The target is an Arm DNA-binding domain-containing protein from Bacteroidota, and the sequence used here may be just one domain of it.

Target sequence: MKSNFHLLFYIRKQKNYKGSTMPIYMRITVNGKRADMSAGRDCDPTKWNSHSGRGIGTKEEIKALNNYLDSLQTKLQNAHYRA

The site spans a set of strands, a helical stretch and neighbouring loops, mixing hydrophobic side chains with lysines and arginines. The binder is a 94-residue miniprotein that meets it mainly with its first and fifth helices.

Starting design: SLLAAIIEVPFPVMGIKDEKEIKERANDLIKLLEKAAKKKLSAKQALKFVLKESPKLKKILKRIGKKGKEMGISPEELFSIFEFFYEVYKDLNQ

The two are predicted to dock like this:
Amino acid sequence: MKSNFHLLFYIRKQKNYKGSTMPIYMRITVNGKRADMSAGRDCDPTKWNSHSGRGIGTKEEIKALNNYLDSLQTKLQNAHYRA
Amino acid sequence: SLLAAIIEVPFPVMGIKDEKEIKERANDLIKLLEKAAKKKLSAKQALKFVLKESPKLKKILKRIGKKGKEMGISPEELFSIFEFFYEVYKDLNQ
Repeated sequence: MKSNFHLLFYIRKQKNYKGSTMPIYMRITVNGKRADMSAGRDCDPTKWNSHSGRGIGTKEEIKALNNYLDSLQTKLQNAHYRA
Repeated sequence: SLLAAIIEVPFPVMGIKDEKEIKERANDLIKLLEKAAKKKLSAKQALKFVLKESPKLKKILKRIGKKGKEMGISPEELFSIFEFFYEVYKDLNQ
């Protein structure tokens, strides 16, 4: 039987934040069990699309961010598919 | 495995970037979770068991705890992630 797997990238607001970027977290759900953990990257919240879970725009730093998030999602989705 | 891939994600964030090391430590953890599940240990007992049985994982978990504290992550949040790994392992292997 195939497990249910869901992955969401989101910005976690930090109280008293002084920078222009905020950390990205990933929410992982497997069969109703959930954890949130750092994705290891930051993003300017004005350049973040919460619906797609990706950065907005064509700047190289945004492209690199989106490639990294894609790689994480692909790694986990491939591991899930092979299970 | 899916769980192995999930376990591997936090290592680079916490400064452990050797791919071979990451894969070996993730596998070490999964084997110990299997043993803890066979012993019917609670999540707290399972964590203590892992720390006792693997000096390598103990070192890494201490390093993760120190880095997490610097990032404002509580010990309870870190334990919740371990508990998630253990509960997912048990669910997928029952």

All the structures and binding outcomes below are computed, and none has been measured. Each round makes a mutation in the best design so far and is compared with that design.

Round 1. Binder residue F84, in helix 5, lies against the target's I28, K33, R34 and A35. Does F84W improve binding?

Prediction: No, it makes binding worse. Tryptophan reaches the target's V30 and M37 and hydrogen bonds to the backbone of K33, but leaves R34. Nearby contacts shift too, with binder I81 losing target M37. The larger ring may disturb the surrounding fit more than its new contacts can repay.

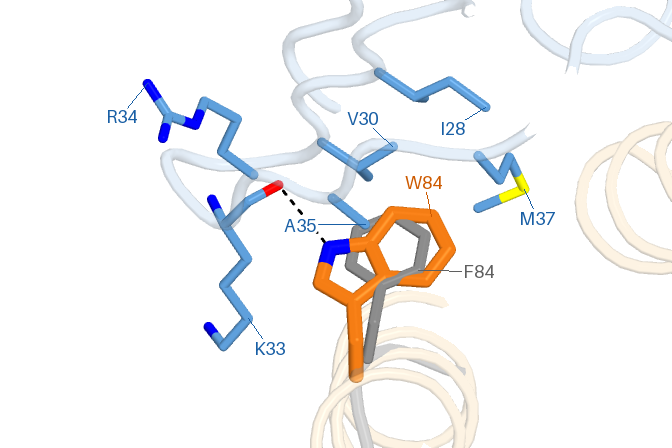
F84W beside target I28, V30, K33, R34, A35 and M37, with the old side chain gray, the new one orange and target residues blue. Dashes in these pictures mark polar contacts in a single prediction; some don't hold up in repeat predictions, and the text doesn't count them.

Round 2. Binder E87, also in helix 5, rests against the target's K33. Which way does affinity move with E87R?

Prediction: Sharply downward. The variant has no reliably modelled position on the target. A plausible cause is that a negative charge beside the lysine has become a positive one, turning attraction into repulsion.

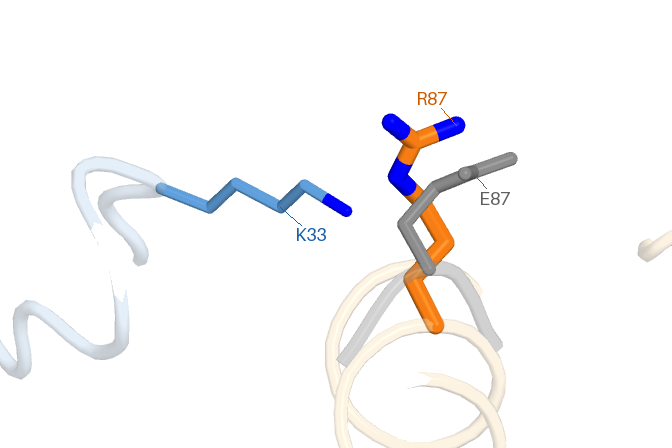
E87R beside target K33.

Round 3. In helix 1, binder V13 touches G40 in a target loop. Is V13I something I'd regret ordering, binding-wise?

Prediction: No, it improves binding. Isoleucine keeps the target's G40 and adds S38 and A39. A compact, branched side chain seems to suit this run of small residues, though the added contacts may not be what drives the gain. V13I is carried forward.

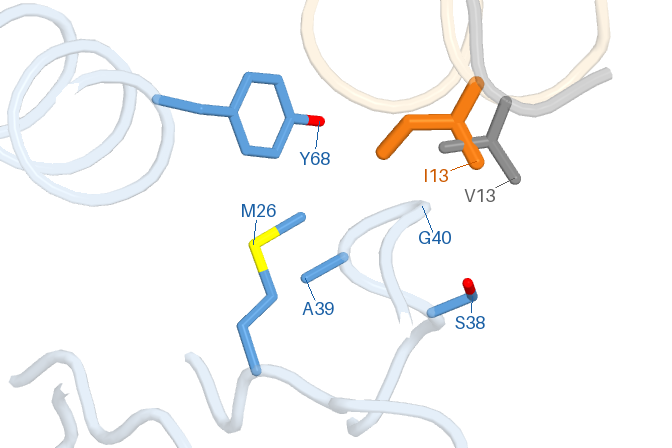
V13I with target M26, S38, A39, G40 and Y68.

Round 4. Binder E8, in helix 1, lies against the target's K75 and forms a salt bridge with it. Is the E8D variant a stronger binder?

Prediction: No, it's a far weaker one, with no dependable bound arrangement. Aspartate keeps the charge but is a carbon shorter, so it may struggle to reach the lysine. It is also generally less comfortable in a helix.

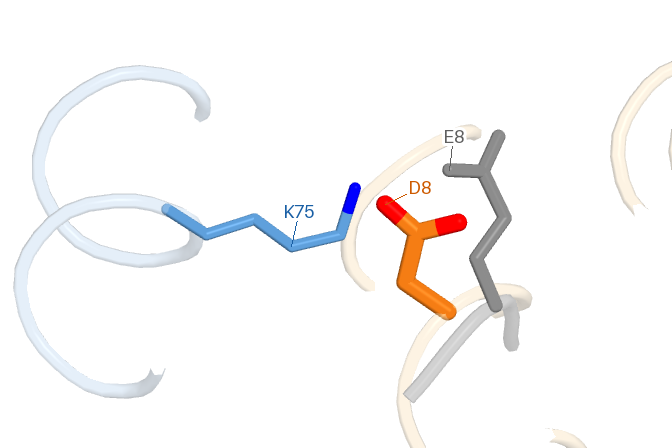
E8D near target K75, with the variant laid onto the earlier design's pose.

Round 5. Binder P10 sits within helix 1 and touches the target's M37. How should P10H rank against the best design so far?

Prediction: Above it. Histidine touches the same methionine, while binder V9 gains target L72, and binder L2 and A5 lose target A79 and K75, respectively. Proline lacks the backbone NH that a helix uses for hydrogen bonding, so removing it may let this helix settle better. P10H joins V13I.

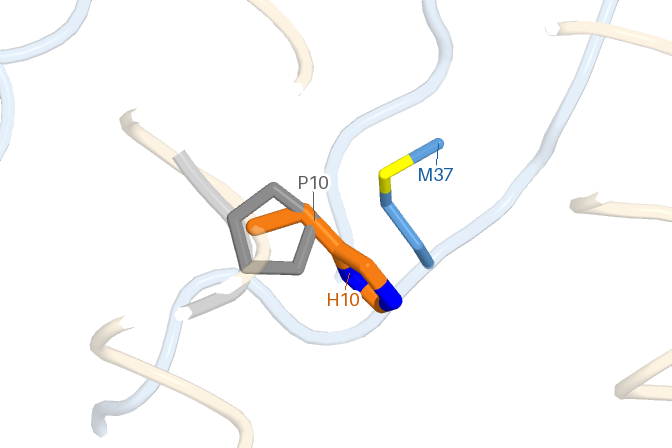
P10H beside target M37.

Round 6. S1, at the binder's very start, only grazes the target's A79. Does S1R improve binding?

Prediction: No, it makes binding much worse. Arginine also just grazes A79, while binder V9 loses target M26 and binder A5 regains target K75. These shifts hardly explain so large a drop. One possibility is that positive charge is unwelcome at the start of a helix, where serine often makes a good cap.

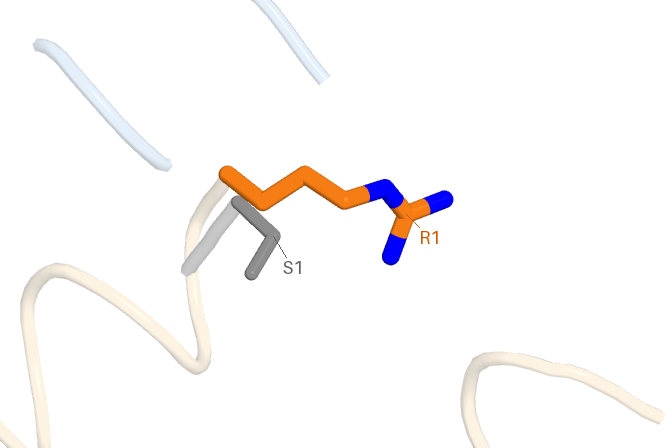
S1R, with no target residue close enough to be drawn.

Round 7. Binder I13 now lies along the target's S38, A39 and G40. In which direction does I13W take the affinity?

Prediction: Steeply downward. Tryptophan keeps the target's S38 and G40 but loses A39, and binder A5 and E8 come to rest on target K75. The big, rigid ring probably fits poorly against this loop and may nudge helix 1 out of place.

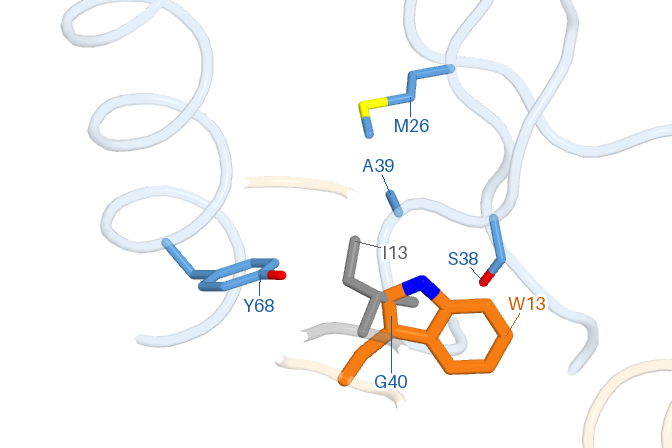
I13W with target M26, S38, A39, G40 and Y68.

Round 8. Binder D91, in helix 5, hydrogen bonds to the target's N31 and makes a salt bridge with its K33. Would I regret ordering D91K?

Prediction: Not really; binding is about unchanged. The new lysine still touches target K33, but the hydrogen bond and salt bridge are gone. This suggests that they contribute little overall, perhaps because water competes for these polar groups. The design keeps D91.

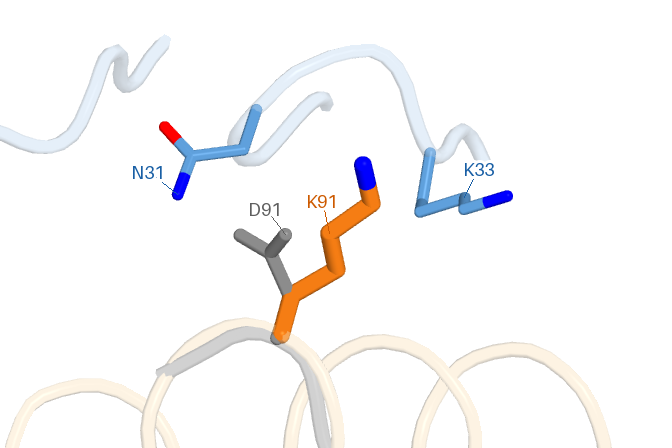
D91K beside target N31 and K33.

Round 9. Binder H10 rests on the target's M37. Does H10M make a stronger binder?

Prediction: No, it binds about as well. Methionine keeps that contact, though binder I6 loses target L76. With such different side chains performing alike, the earlier gain probably owes more to removing proline than to anything special about histidine. H10 stays.

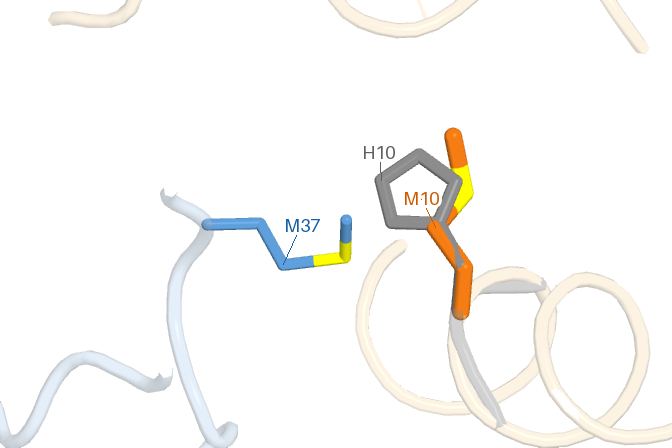
H10M beside target M37.

Round 10. Binder L2, early in helix 1, nestles against the target's F5, V30 and H80. Where should L2W rank against the best design so far?

Prediction: Far below it. Tryptophan keeps those neighbours, adds target A79 and hydrogen bonds to H80. Further along, however, binder E8 loses its salt bridge to target K75, and binder V9 loses target M26. Extra bulk at this end may lever the rest of the helix away.

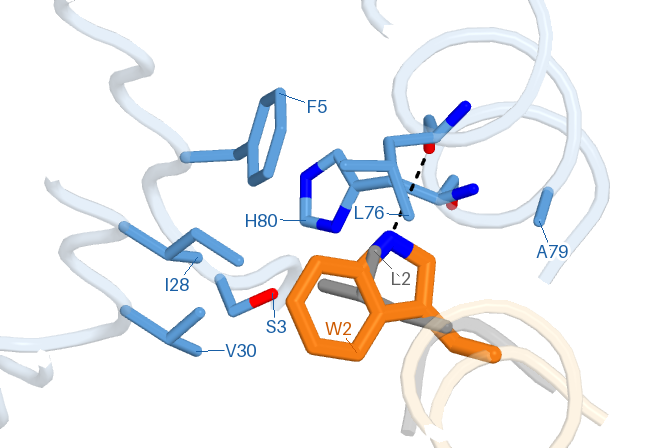
L2W with target S3, F5, I28, V30, L76, A79 and H80.

Round 11. In the current design, binder F84 touches the target's I28, V30, K33, R34 and A35. Does F84R improve binding?

Prediction: No, it makes binding far worse, and no trustworthy complex emerges. Arginine would put a positive charge on a hydrophobic patch flanked by the target's own K33 and R34. Together with the tryptophan result, this suggests that both the size and the nonpolar character of phenylalanine matter.

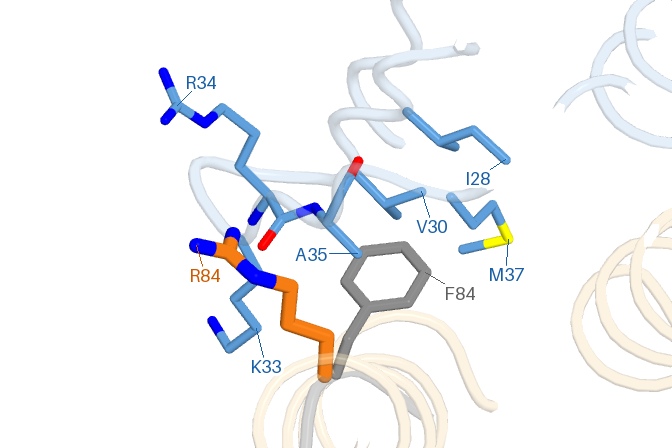
F84R, laid onto the earlier design's pose, with target I28, V30, K33, R34, A35 and M37.

Round 12. Binder L92, near the end of helix 5, brushes the target's S3 and N31. Which way does affinity move with L92I?

Prediction: Nowhere much; it stays put. Isoleucine makes no lasting contact with the target, and the leucine's light touches were probably worth little. The design keeps L92.

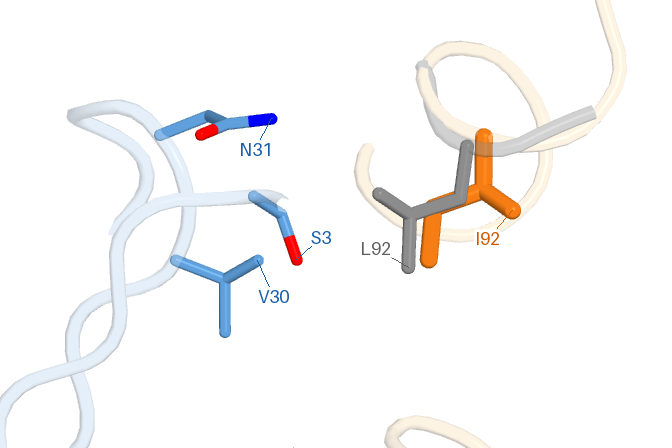
L92I with target S3, V30 and N31.

Round 13. Binder I13 still sits against the target's S38, A39 and G40. Is I13T an order I'd regret?

Prediction: Not really; binding is essentially unchanged. Threonine keeps the target's S38 and G40 and gives up A39, so that contact looks dispensable. Like isoleucine, it is compact and branches near the backbone, and its hydroxyl may suit this fairly polar stretch. Valine has much the same shape, though, so shape alone cannot explain the ranking. I13 stays.

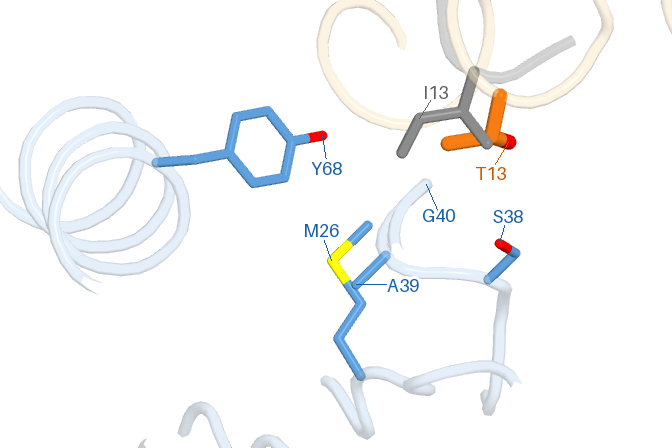
I13T with target M26, S38, A39, G40 and Y68.

Round 14. Binder E8 holds its salt bridge to the target's K75. Is the E8L variant a stronger binder?

Prediction: No, it's much weaker, and its placement on the target becomes uncertain. Leucine suits a helix but cannot pair with a charge. Since aspartate also fares badly, the position seems to need glutamate's charge and reach together.

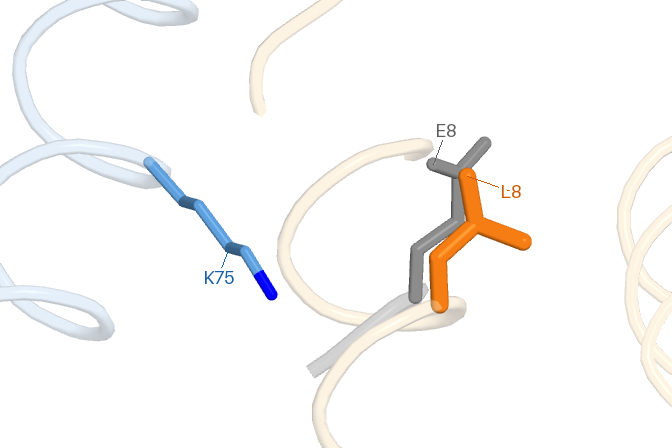
E8L beside target K75.

Round 15. Binder D91 still has its hydrogen bond to target N31 and its salt bridge to target K33. How should D91V rank against the best design so far?

Prediction: Above it. Valine trades those polar bonds for simple contact with both residues. Binder E87 now forms a salt bridge with target K33, binder F84 gains target M37 and binder L92 gains target V30, although binder V88 loses K33. With lysine neutral here, removing the acid seems insufficient by itself, and a small nonpolar side chain may let helix 5 seat more snugly. D91V is carried forward.

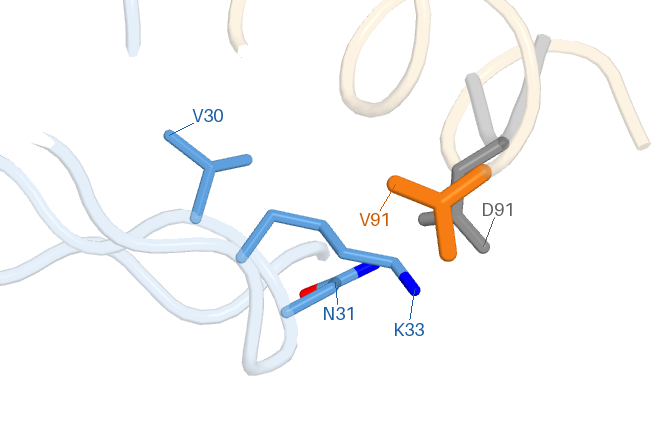
D91V with target V30, N31 and K33.

Round 16. Binder E83 belongs to helix 5 but has no persistent contact with the target. Does E83K improve binding?

Prediction: No, it makes binding worse. Lysine makes no lasting contact either, so the contacts offer no explanation. The charge reversal may act at a distance on this positively charged site, or upset interactions within the binder.

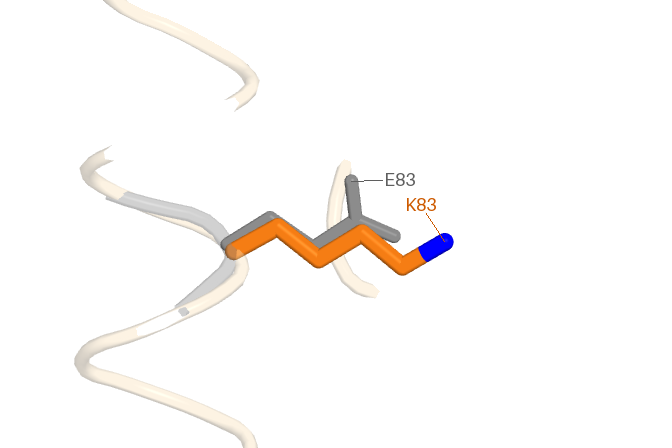
E83K, with no target residue near enough to be drawn.

Round 17. Binder K23, in helix 2, makes no stable contact with the target in the current design. In which direction does K23S move the affinity?

Prediction: Far downward. Serine also stays clear of the target, yet the interface shifts. Binder V9, I13 and F84 lose target M26, S38 and M37, respectively, while binder H10 gains M26 and binder A5 and E8 lean on K75. The effect looks indirect, perhaps because the lysine helps keep the binder's helices in position.

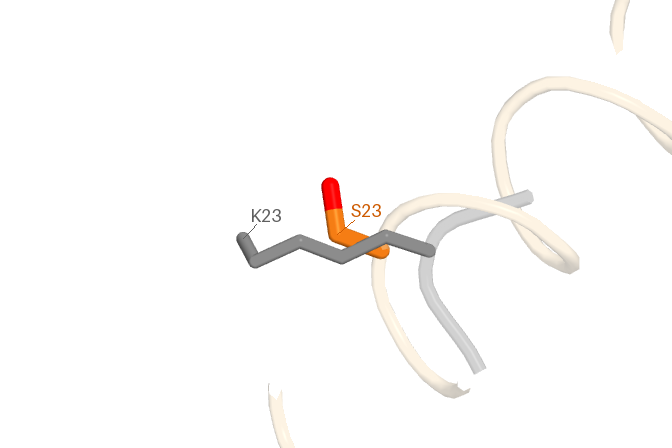
K23S, with no target residue close enough to be drawn.

The best design overall is P10H/V13I/D91V. It is predicted to bind far better than the starting design, and its interface is modelled with confidence.

Final design: SLLAAIIEVHFPIMGIKDEKEIKERANDLIKLLEKAAKKKLSAKQALKFVLKESPKLKKILKRIGKKGKEMGISPEELFSIFEFFYEVYKVLNQ

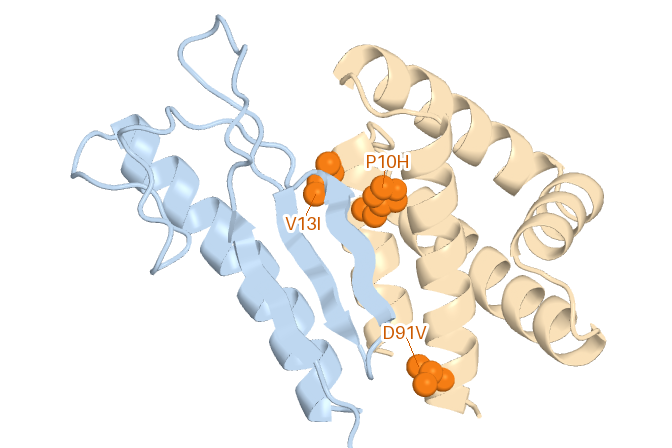
The final complex, with the target pale blue, the binder pale orange and side chains that differ from the start as orange spheres.

So what does this target want from a binder? The predictions favor two helices presenting mostly hydrophobic side chains of modest size. On helix 1, L2 meets the target's F5, V30 and H80, I6 meets its I28 and L76, and V9 meets its M26, L72, K75 and L76. Binder position 10, over target M37, does well with histidine or methionine in place of proline. Position 13 favors isoleucine or threonine against the target's S38 to G40 stretch.

On helix 5, the predictions favor phenylalanine at 84, spanning the target's strand residues from I28 to M37, and valine at 91 beside its N31 and K33. Binder I81 covers target M37, while binder V88 and L92 cover target V30. Glutamate is favored at binder position 87, paired with target K33, and at position 8, although that residue's salt bridge to target K75 is not a steady feature of the final model.

The predictions argue against tryptophan at binder positions 2, 13 and 84, even where it adds a hydrogen bond, and against new positive charge at 1, 83, 84 and 87. They also favor keeping the binder's K23, a reminder that a residue can matter without touching the target.